Q: A methionine sits on a helix of the target, a DUF4286 domain-containing protein from Niabella, where both helices of a 94-residue minibinder meet it.

The target is: MKPAFIWNVTTKVAPEIHKNWLAWLKEVHIPAYLATGCFYDALVLKLLGQEEEDGFTYAVQFYARSVTDYKVFAEQHYPALHMNMMATWGADCYGFESALEVVN

The starting binder is: HLIQRQIAGAKQRIANGEALYKAAVKHLFANRDRRLARLKREHEASGGPLGDYQALVADARDRYQNVFEQLEASYNDLMASLHQRLKDLQELAN

Folding the sequences together gives this model.
């Protein structure tokens, strides 16, 4: 199913925490996003061509059926999920978030 | 009746946000304390230069303080929004 909207989170992850971060992403973070009911799937993409000594860059893309589902997420769920991520990894990771509308 | 349910819901979201923030801050500083303890153990085991250890400690403290300030800012924005919503609902009820 093609999404109407993608919430994209790009994160650069230090080598020291990479294994634990990836396990947390798959076992805790993505399930929590899907449990909101605002997203129906997630795709985890690793950026290729990076020097691994400097860390790893991942794009995690959450698929929403509508812009309305995204707006519910942003208003009702995002603050809690963001605060937990910051408390857990904020000292070891950095990145940015992008709100993407699918135009095709 | 509907507006009173919305007021109760808004109050519950405020309480939930406060509890979430307190837990997040506790979690953040627990992580900081674990890192500082690890840095100390590694310094004691290696016998490396004291200045290198002190620099690592200072860097860790700065990183966690910066994250705390961002967490607090996010919390303040959330609380301002939730309190405004509650205020708006209370005015509608009157």
């Amino acid at each position: 199913m093609k999404p109407a909207f993608i919430w994209n989170v790009t994160t650069k992850v230090a080598p020291e925490i990479h294994k634990n971060w990836l396990a947390w992403l798959k076992e805790v973070h993505i399930p929590a996003y899907l449990a909101t009911g605002c997203f129906y799937d997630a795709l985890v993409l690793k950026l290729l061509g990076q020097e691994e000594e400097d860390g790893f860059t991942y794009a995690v893309q959450f698929y929403a059926r509508s812009v309305t589902d995204y707006k519910v997420f942003a208003e009702q769920h995002y603050p809690a999920l963001h605060m937990n991520m910051m408390a857990t990894w904020g000292a070891d990771c950095y990145g940015f978030e992008s709100a993407l509308e699918v135009v095709n | 009746h509907l507006i009173q349910r919305q007021i109760a819901g808004a109050k519950q979201r405020i309480a939930n946000g406060e509890a979430l923030y307190k837990a997040a801050v506790k979690h953040l500083f627990a992580n900081r304390d674990r890192r500082l303890a690890r840095l100390k153990r590694e310094h004691e085991a290696s016998g490396g230069p004291l200045g290198d250890y002190q620099a690592l400690v200072a860097d860790a403290r700065d990183r966690y303080q910066n994250v705390f300030e961002q967490l607090e800012a996010s919390y303040n924005d959330l609380m301002a929004s939730l309190h405004q919503r509650l205020k708006d609902l209370q005015e509608l009820a009157n």

How do they fit together?

A: That methionine is M83. The binder's first helix lies along target A80, M83, A87 and T88, and its R35 forms a salt bridge with target D92. The second helix covers target P79, M83, M86, G90 and A91. All structures and effects on binding here are computed, not measured. Each mutant is compared with the parent, meaning the best binder so far.

Q: Does binding get worse or better with A to I at position 24 and L to G at position 28?

A: Much worse, most likely. In the parent's first helix, A24 grazes target M83 and A87, and L28 rests on A87. The mutant cannot be placed reliably, so contacts offer no explanation.

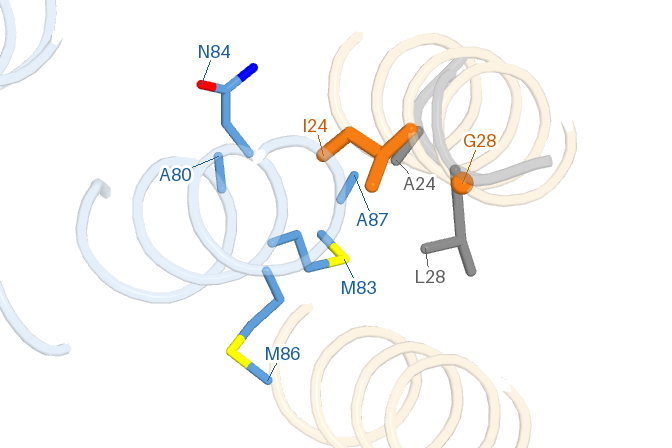
A to I at position 24 and L to G at position 28, with old side chains gray, new ones orange and target residues, including M83 and A87, blue. These views use one predicted model apiece and draw its polar contacts as dashes; the discussion ignores those that don't recur across predictions.

Q: Are V to Y at position 67 and L to W at position 71 likely to harm binding?

A: Yes, they are predicted to be harmful. On the second helix, V67 covers target M86, G90 and A91, and L71 meets M83 and M86. The mutant sits differently, with Y67 on target A87 and W71 on N84, perhaps because the rings do not fit the original arrangement.

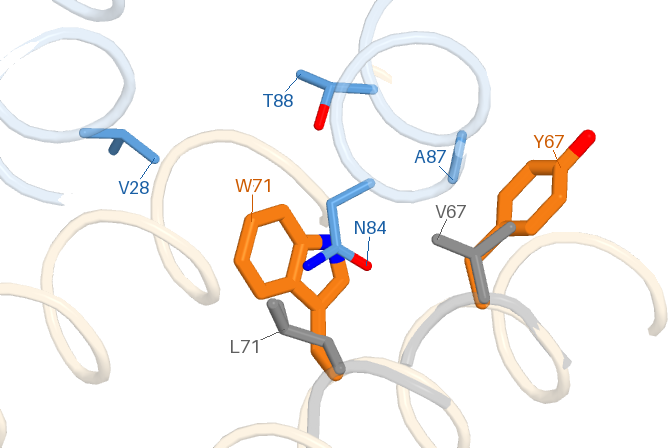
V to Y at position 67 and L to W at position 71 near target N84, A87 and T88, with the parent laid onto the new pose.

Q: I need a binder at least as good as the parent. Does H to Y at position 27 with Y to R at position 75 clear that bar?

A: No, it is predicted to fall far short. Binder H27 lies against target A87 and T88, while Y75 brushes M83. No dependable pose emerges for the mutant, and either change could be responsible.

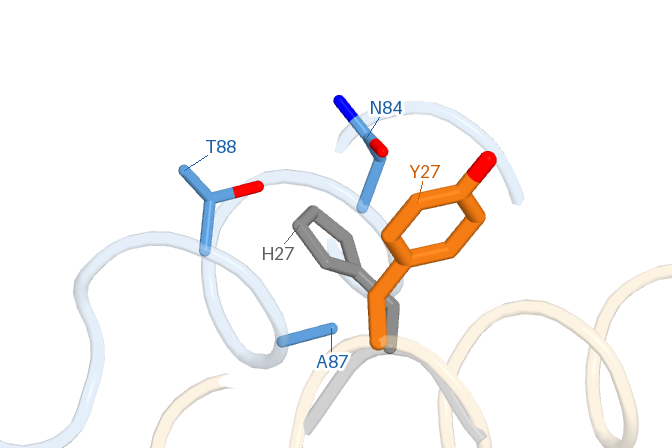
H to Y at position 27 near target N84, A87 and T88, with the mutant laid onto the parent's pose.

Q: Do L to A at position 20 and H to K at position 27 gain affinity?

A: Yes, predicted affinity improves greatly, and this becomes the parent. Binder A20 keeps leucine's contact with target A80 but gives up M83, which binder Y21 now meets. K27 stays on target A87, leaves T88 and hydrogen-bonds to N84. Alanine may make room, and flexible lysine may better reach a polar partner, but their contributions cannot be separated.

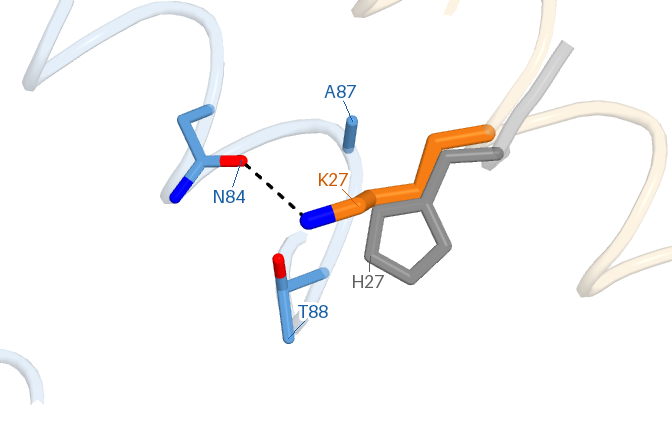
H to K at position 27 beside target N84, A87 and T88.

Q: Is binding worse or better with L to T at position 71 and L to M at position 78?

A: Far worse, by prediction. Binder position 71 still touches target M83, position 78 still touches P79, and K27 even gains a hydrogen bond to target T88. The contacts do not explain the loss, though small, polar threonine may cover methionine poorly.

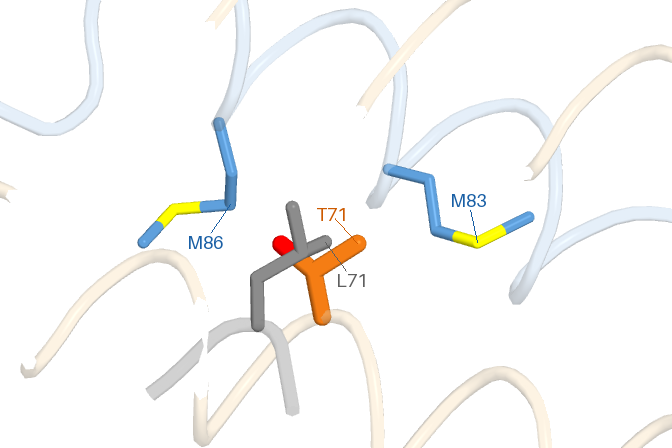
L to T at position 71 beside target M83 and M86.

Q: Would L to K at position 2 and P to S at position 49 hurt binding?

A: No, they are likely neutral. Neither position, one in the first helix and one in a loop, has a lasting contact with the target before or after. The parent stays.

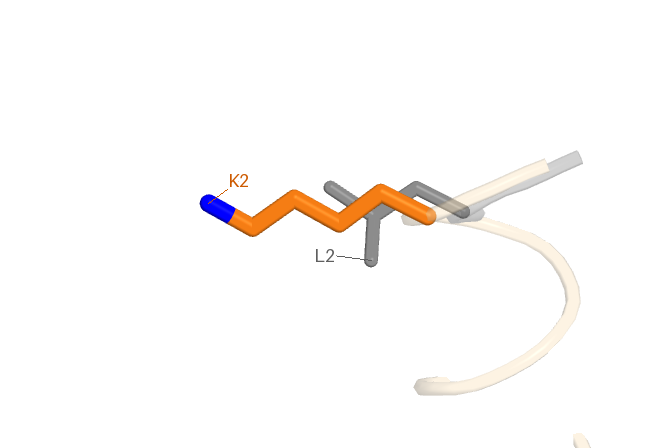
L to K at position 2, with no target residue close enough to draw.

Q: Does L to Y at position 28 with R to P at position 63 at least match the parent?

A: No, the prediction puts it far below. Binder L28 rests on target A87, and R63 skims A91 and D92, but the mutant's placement is uncertain. Proline may disrupt the second helix, although tyrosine could also contribute.

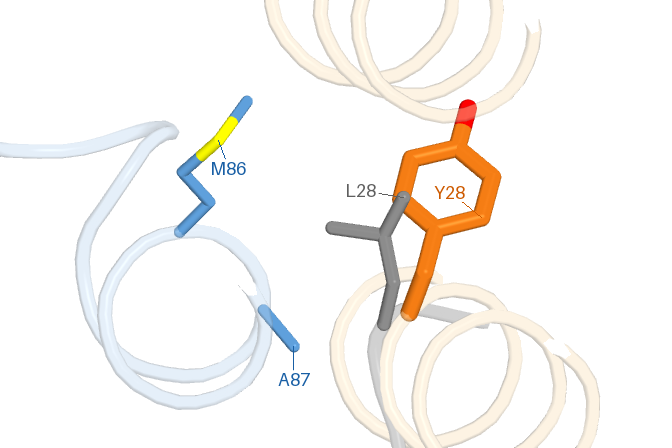
L to Y at position 28 near target M86 and A87, with the mutant laid onto the parent's pose.

Q: Do L to M at position 71 and Y to G at position 75 raise affinity?

A: No, they reduce predicted affinity. Binder position 71 shifts from target M83 to M86 and A87, and G75 loses tyrosine's light touch on M83. Uncovering that methionine may be costly, and glycine may also loosen the helix.

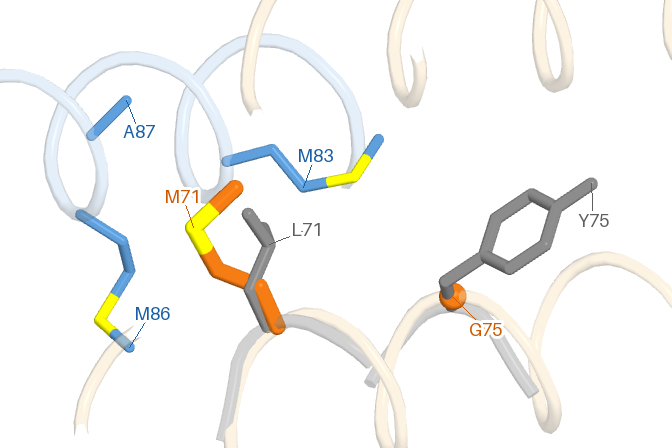
L to M at position 71 and Y to G at position 75 beside target M83, M86 and A87.

Q: Which way does binding go with Q to I at position 70 and L to M at position 71?

A: It most likely gets worse. Binder I70 lies on target M86, as glutamine does, while M71 again trades M83 for M86 and A87. The repeat points toward M71, without isolating it.

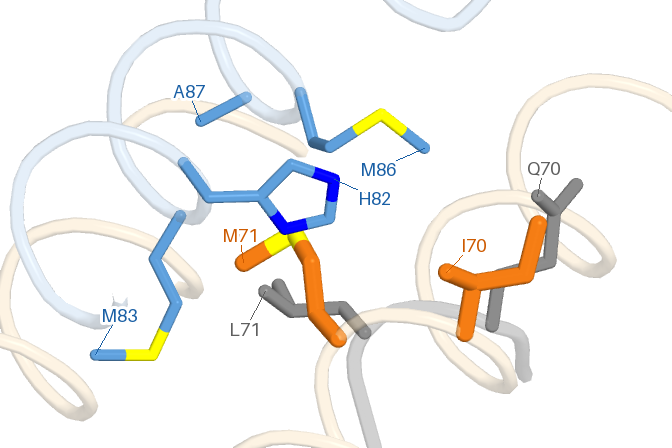
Q to I at position 70 and L to M at position 71 beside target H82, M83, M86 and A87.

Q: Are R to W at position 63 and V to I at position 67 likely to be harmful?

A: Yes, a large loss is expected. In the parent, R63 lightly touches target A91 and D92, and V67 fits against M86, G90 and A91. The mutant has no trustworthy pose. Glycine and alanine let a helix approach closely, so extra bulk here may not fit.

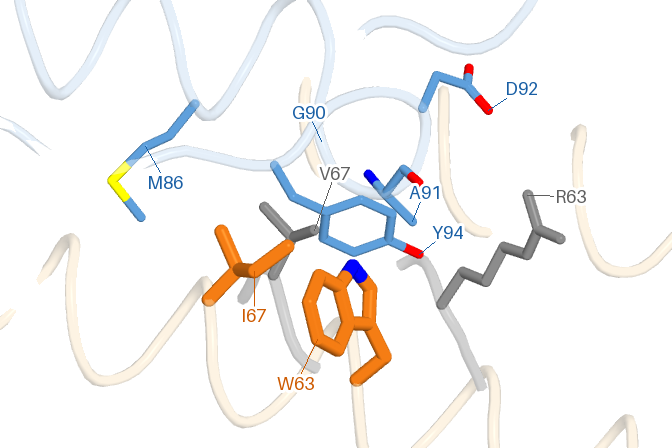
R to W at position 63 and V to I at position 67 near target M86, G90, A91 and D92.

Q: Does S to F at position 74 with S to R at position 81 measure up to the parent?

A: Yes, it surpasses it in the prediction, and both changes carry forward. Binder S74 only grazes target M86, whereas F74 nestles against Y78, P79, H82 and M83. Binder position 81 makes no stable contact either way, so the gain plausibly comes from the ring filling this largely nonpolar patch.

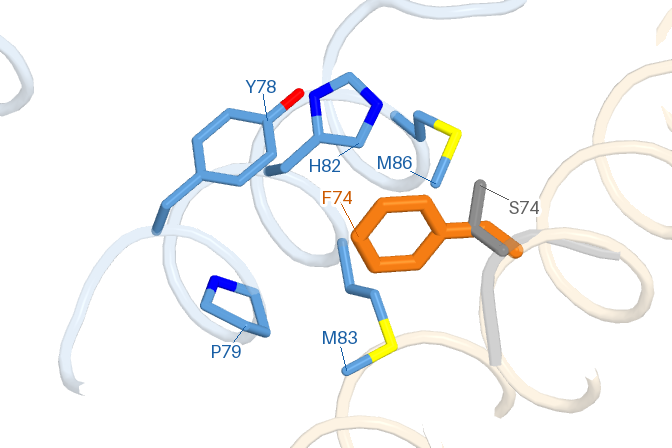
S to F at position 74 beside target Y78, P79, H82, M83 and M86.

Q: Is there an affinity gain from R to P at position 13 and L to I at position 71?

A: No, computed affinity is about unchanged, and the parent stays. Binder P13 loses arginine's faint contact with target E75 and Q76. I71 keeps target M83 and M86 and adds A87, suggesting that isoleucine can do leucine's job.

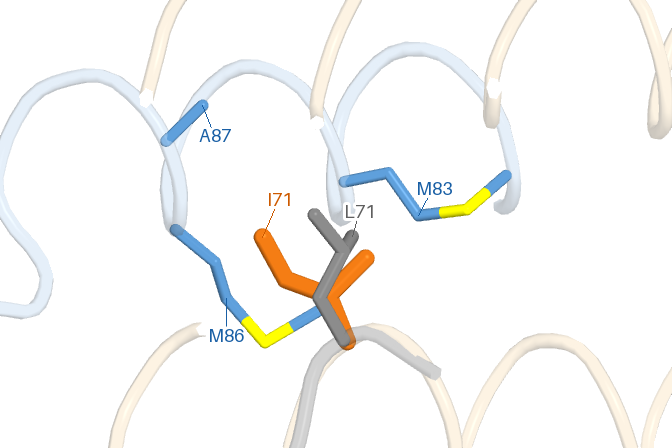
L to I at position 71 beside target M83, M86 and A87.

Q: Does binding get worse or better with L to G at position 28 and F to H at position 74?

A: Worse, most likely. Binder G28 scarcely reaches target A87, which leucine covers. H74 meets target H82 and M86 but loses Y78, P79 and M83. Binder R63 now rests on target A91, apparently too little to offset the lost nonpolar packing.

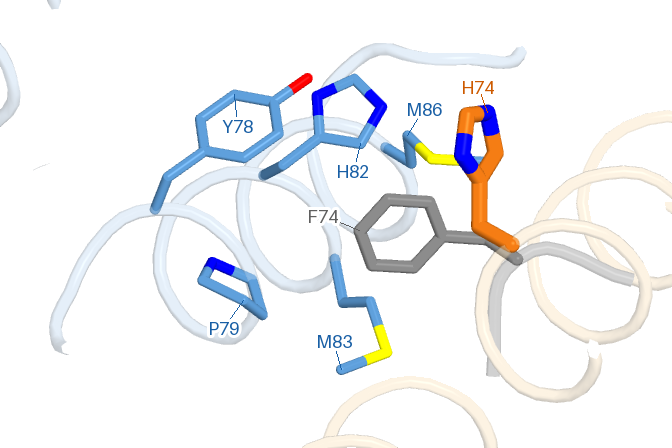
F to H at position 74 beside target Y78, P79, H82, M83 and M86.

Q: Should I expect harm from Y to H at position 21 and Y to F at position 64?

A: No, they are predicted to be neutral, and neither is kept. Binder H21 still lies on target M83, and F64 on A91, so the tyrosine hydroxyls seem dispensable.

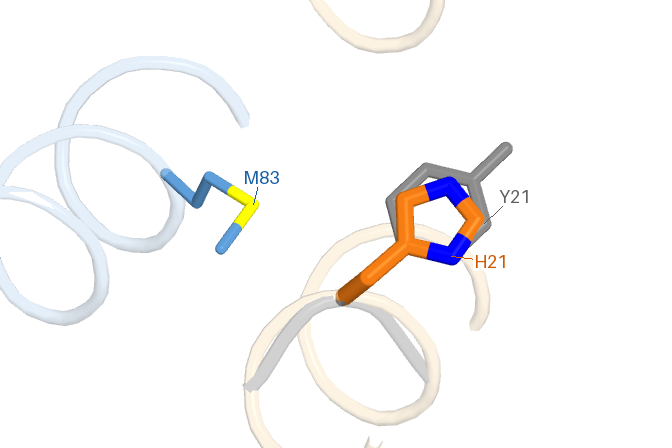
Y to H at position 21 beside target M83.

Q: Is the mutant with N to V at position 31 and Y to I at position 64 at least as good as the parent?

A: Yes, it roughly matches it in the prediction, without replacing it. Binder V31 loses asparagine's hydrogen bond to the backbone of target A87, and I64 retains only a slight touch on A91. New contacts may compensate: binder R13 forms a salt bridge with target E75, and K27 leans on target T88.

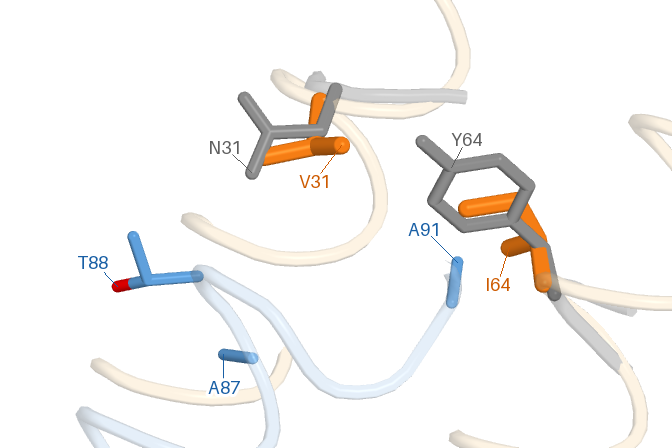
N to V at position 31 and Y to I at position 64 beside target A87, T88 and A91.

Q: Do R to N at position 13 and F to N at position 74 increase affinity?

A: No, modelled affinity drops. Binder position 13 remains marginal, now brushing only target Q76. N74 merely skims target H82 and M86 in place of phenylalanine's broad contact, which is the likelier cause.

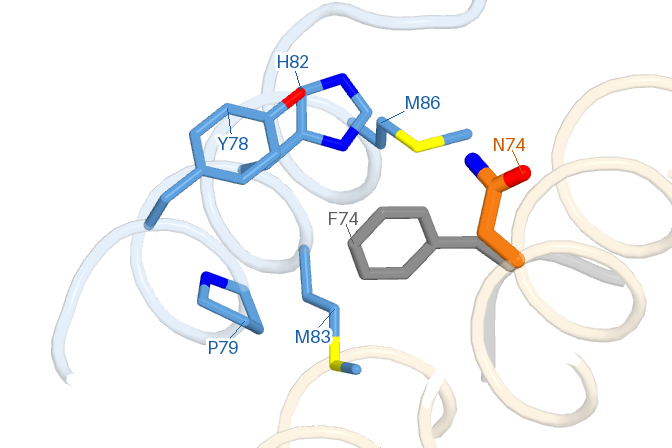
F to N at position 74 beside target Y78, P79, H82, M83 and M86.

Q: Which design comes out best overall?

A: The one combining L to A at position 20, H to K at position 27, S to F at position 74 and S to R at position 81. It is predicted to bind far better than the start, with a confidently modelled interface.

Its sequence is: HLIQRQIAGAKQRIANGEAAYKAAVKKLFANRDRRLARLKREHEASGGPLGDYQALVADARDRYQNVFEQLEAFYNDLMARLHQRLKDLQELAN

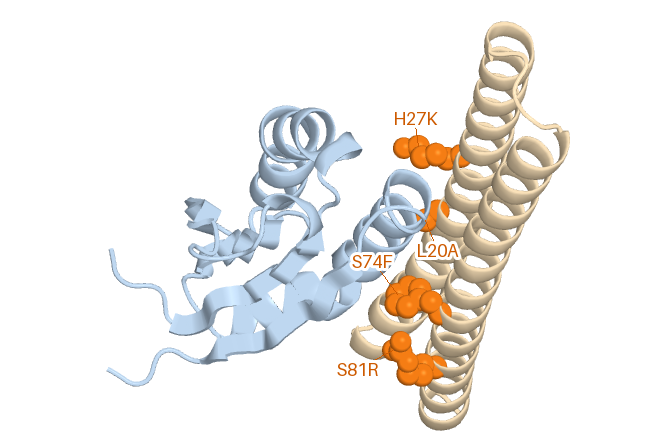
The final complex, with the target pale blue, the binder pale orange and side chains that differ from the start as orange spheres.

Q: What does this target want from a binder?

A: The predictions favor nonpolar cover around target M83 and M86. On the binder's second helix, that means phenylalanine at 74, leucine or isoleucine at 71 and compact valine at 67, with Y75 and L78 retained. On the first, they favor alanine at 20 paired with lysine at 27, which reaches target N84, along with a ring at 21 and leucine at 28 against target A87. Binder R35 keeps its salt bridge to target D92, though no mutant tests it, while positions 31 and 64 appear more forgiving.

They disfavor polar residues at binder position 74, threonine or methionine at 71, added bulk around 63 and 67, glycine at 28 or 75, and proline at 63. Since the changes come in pairs, each preference at a single position remains an inference.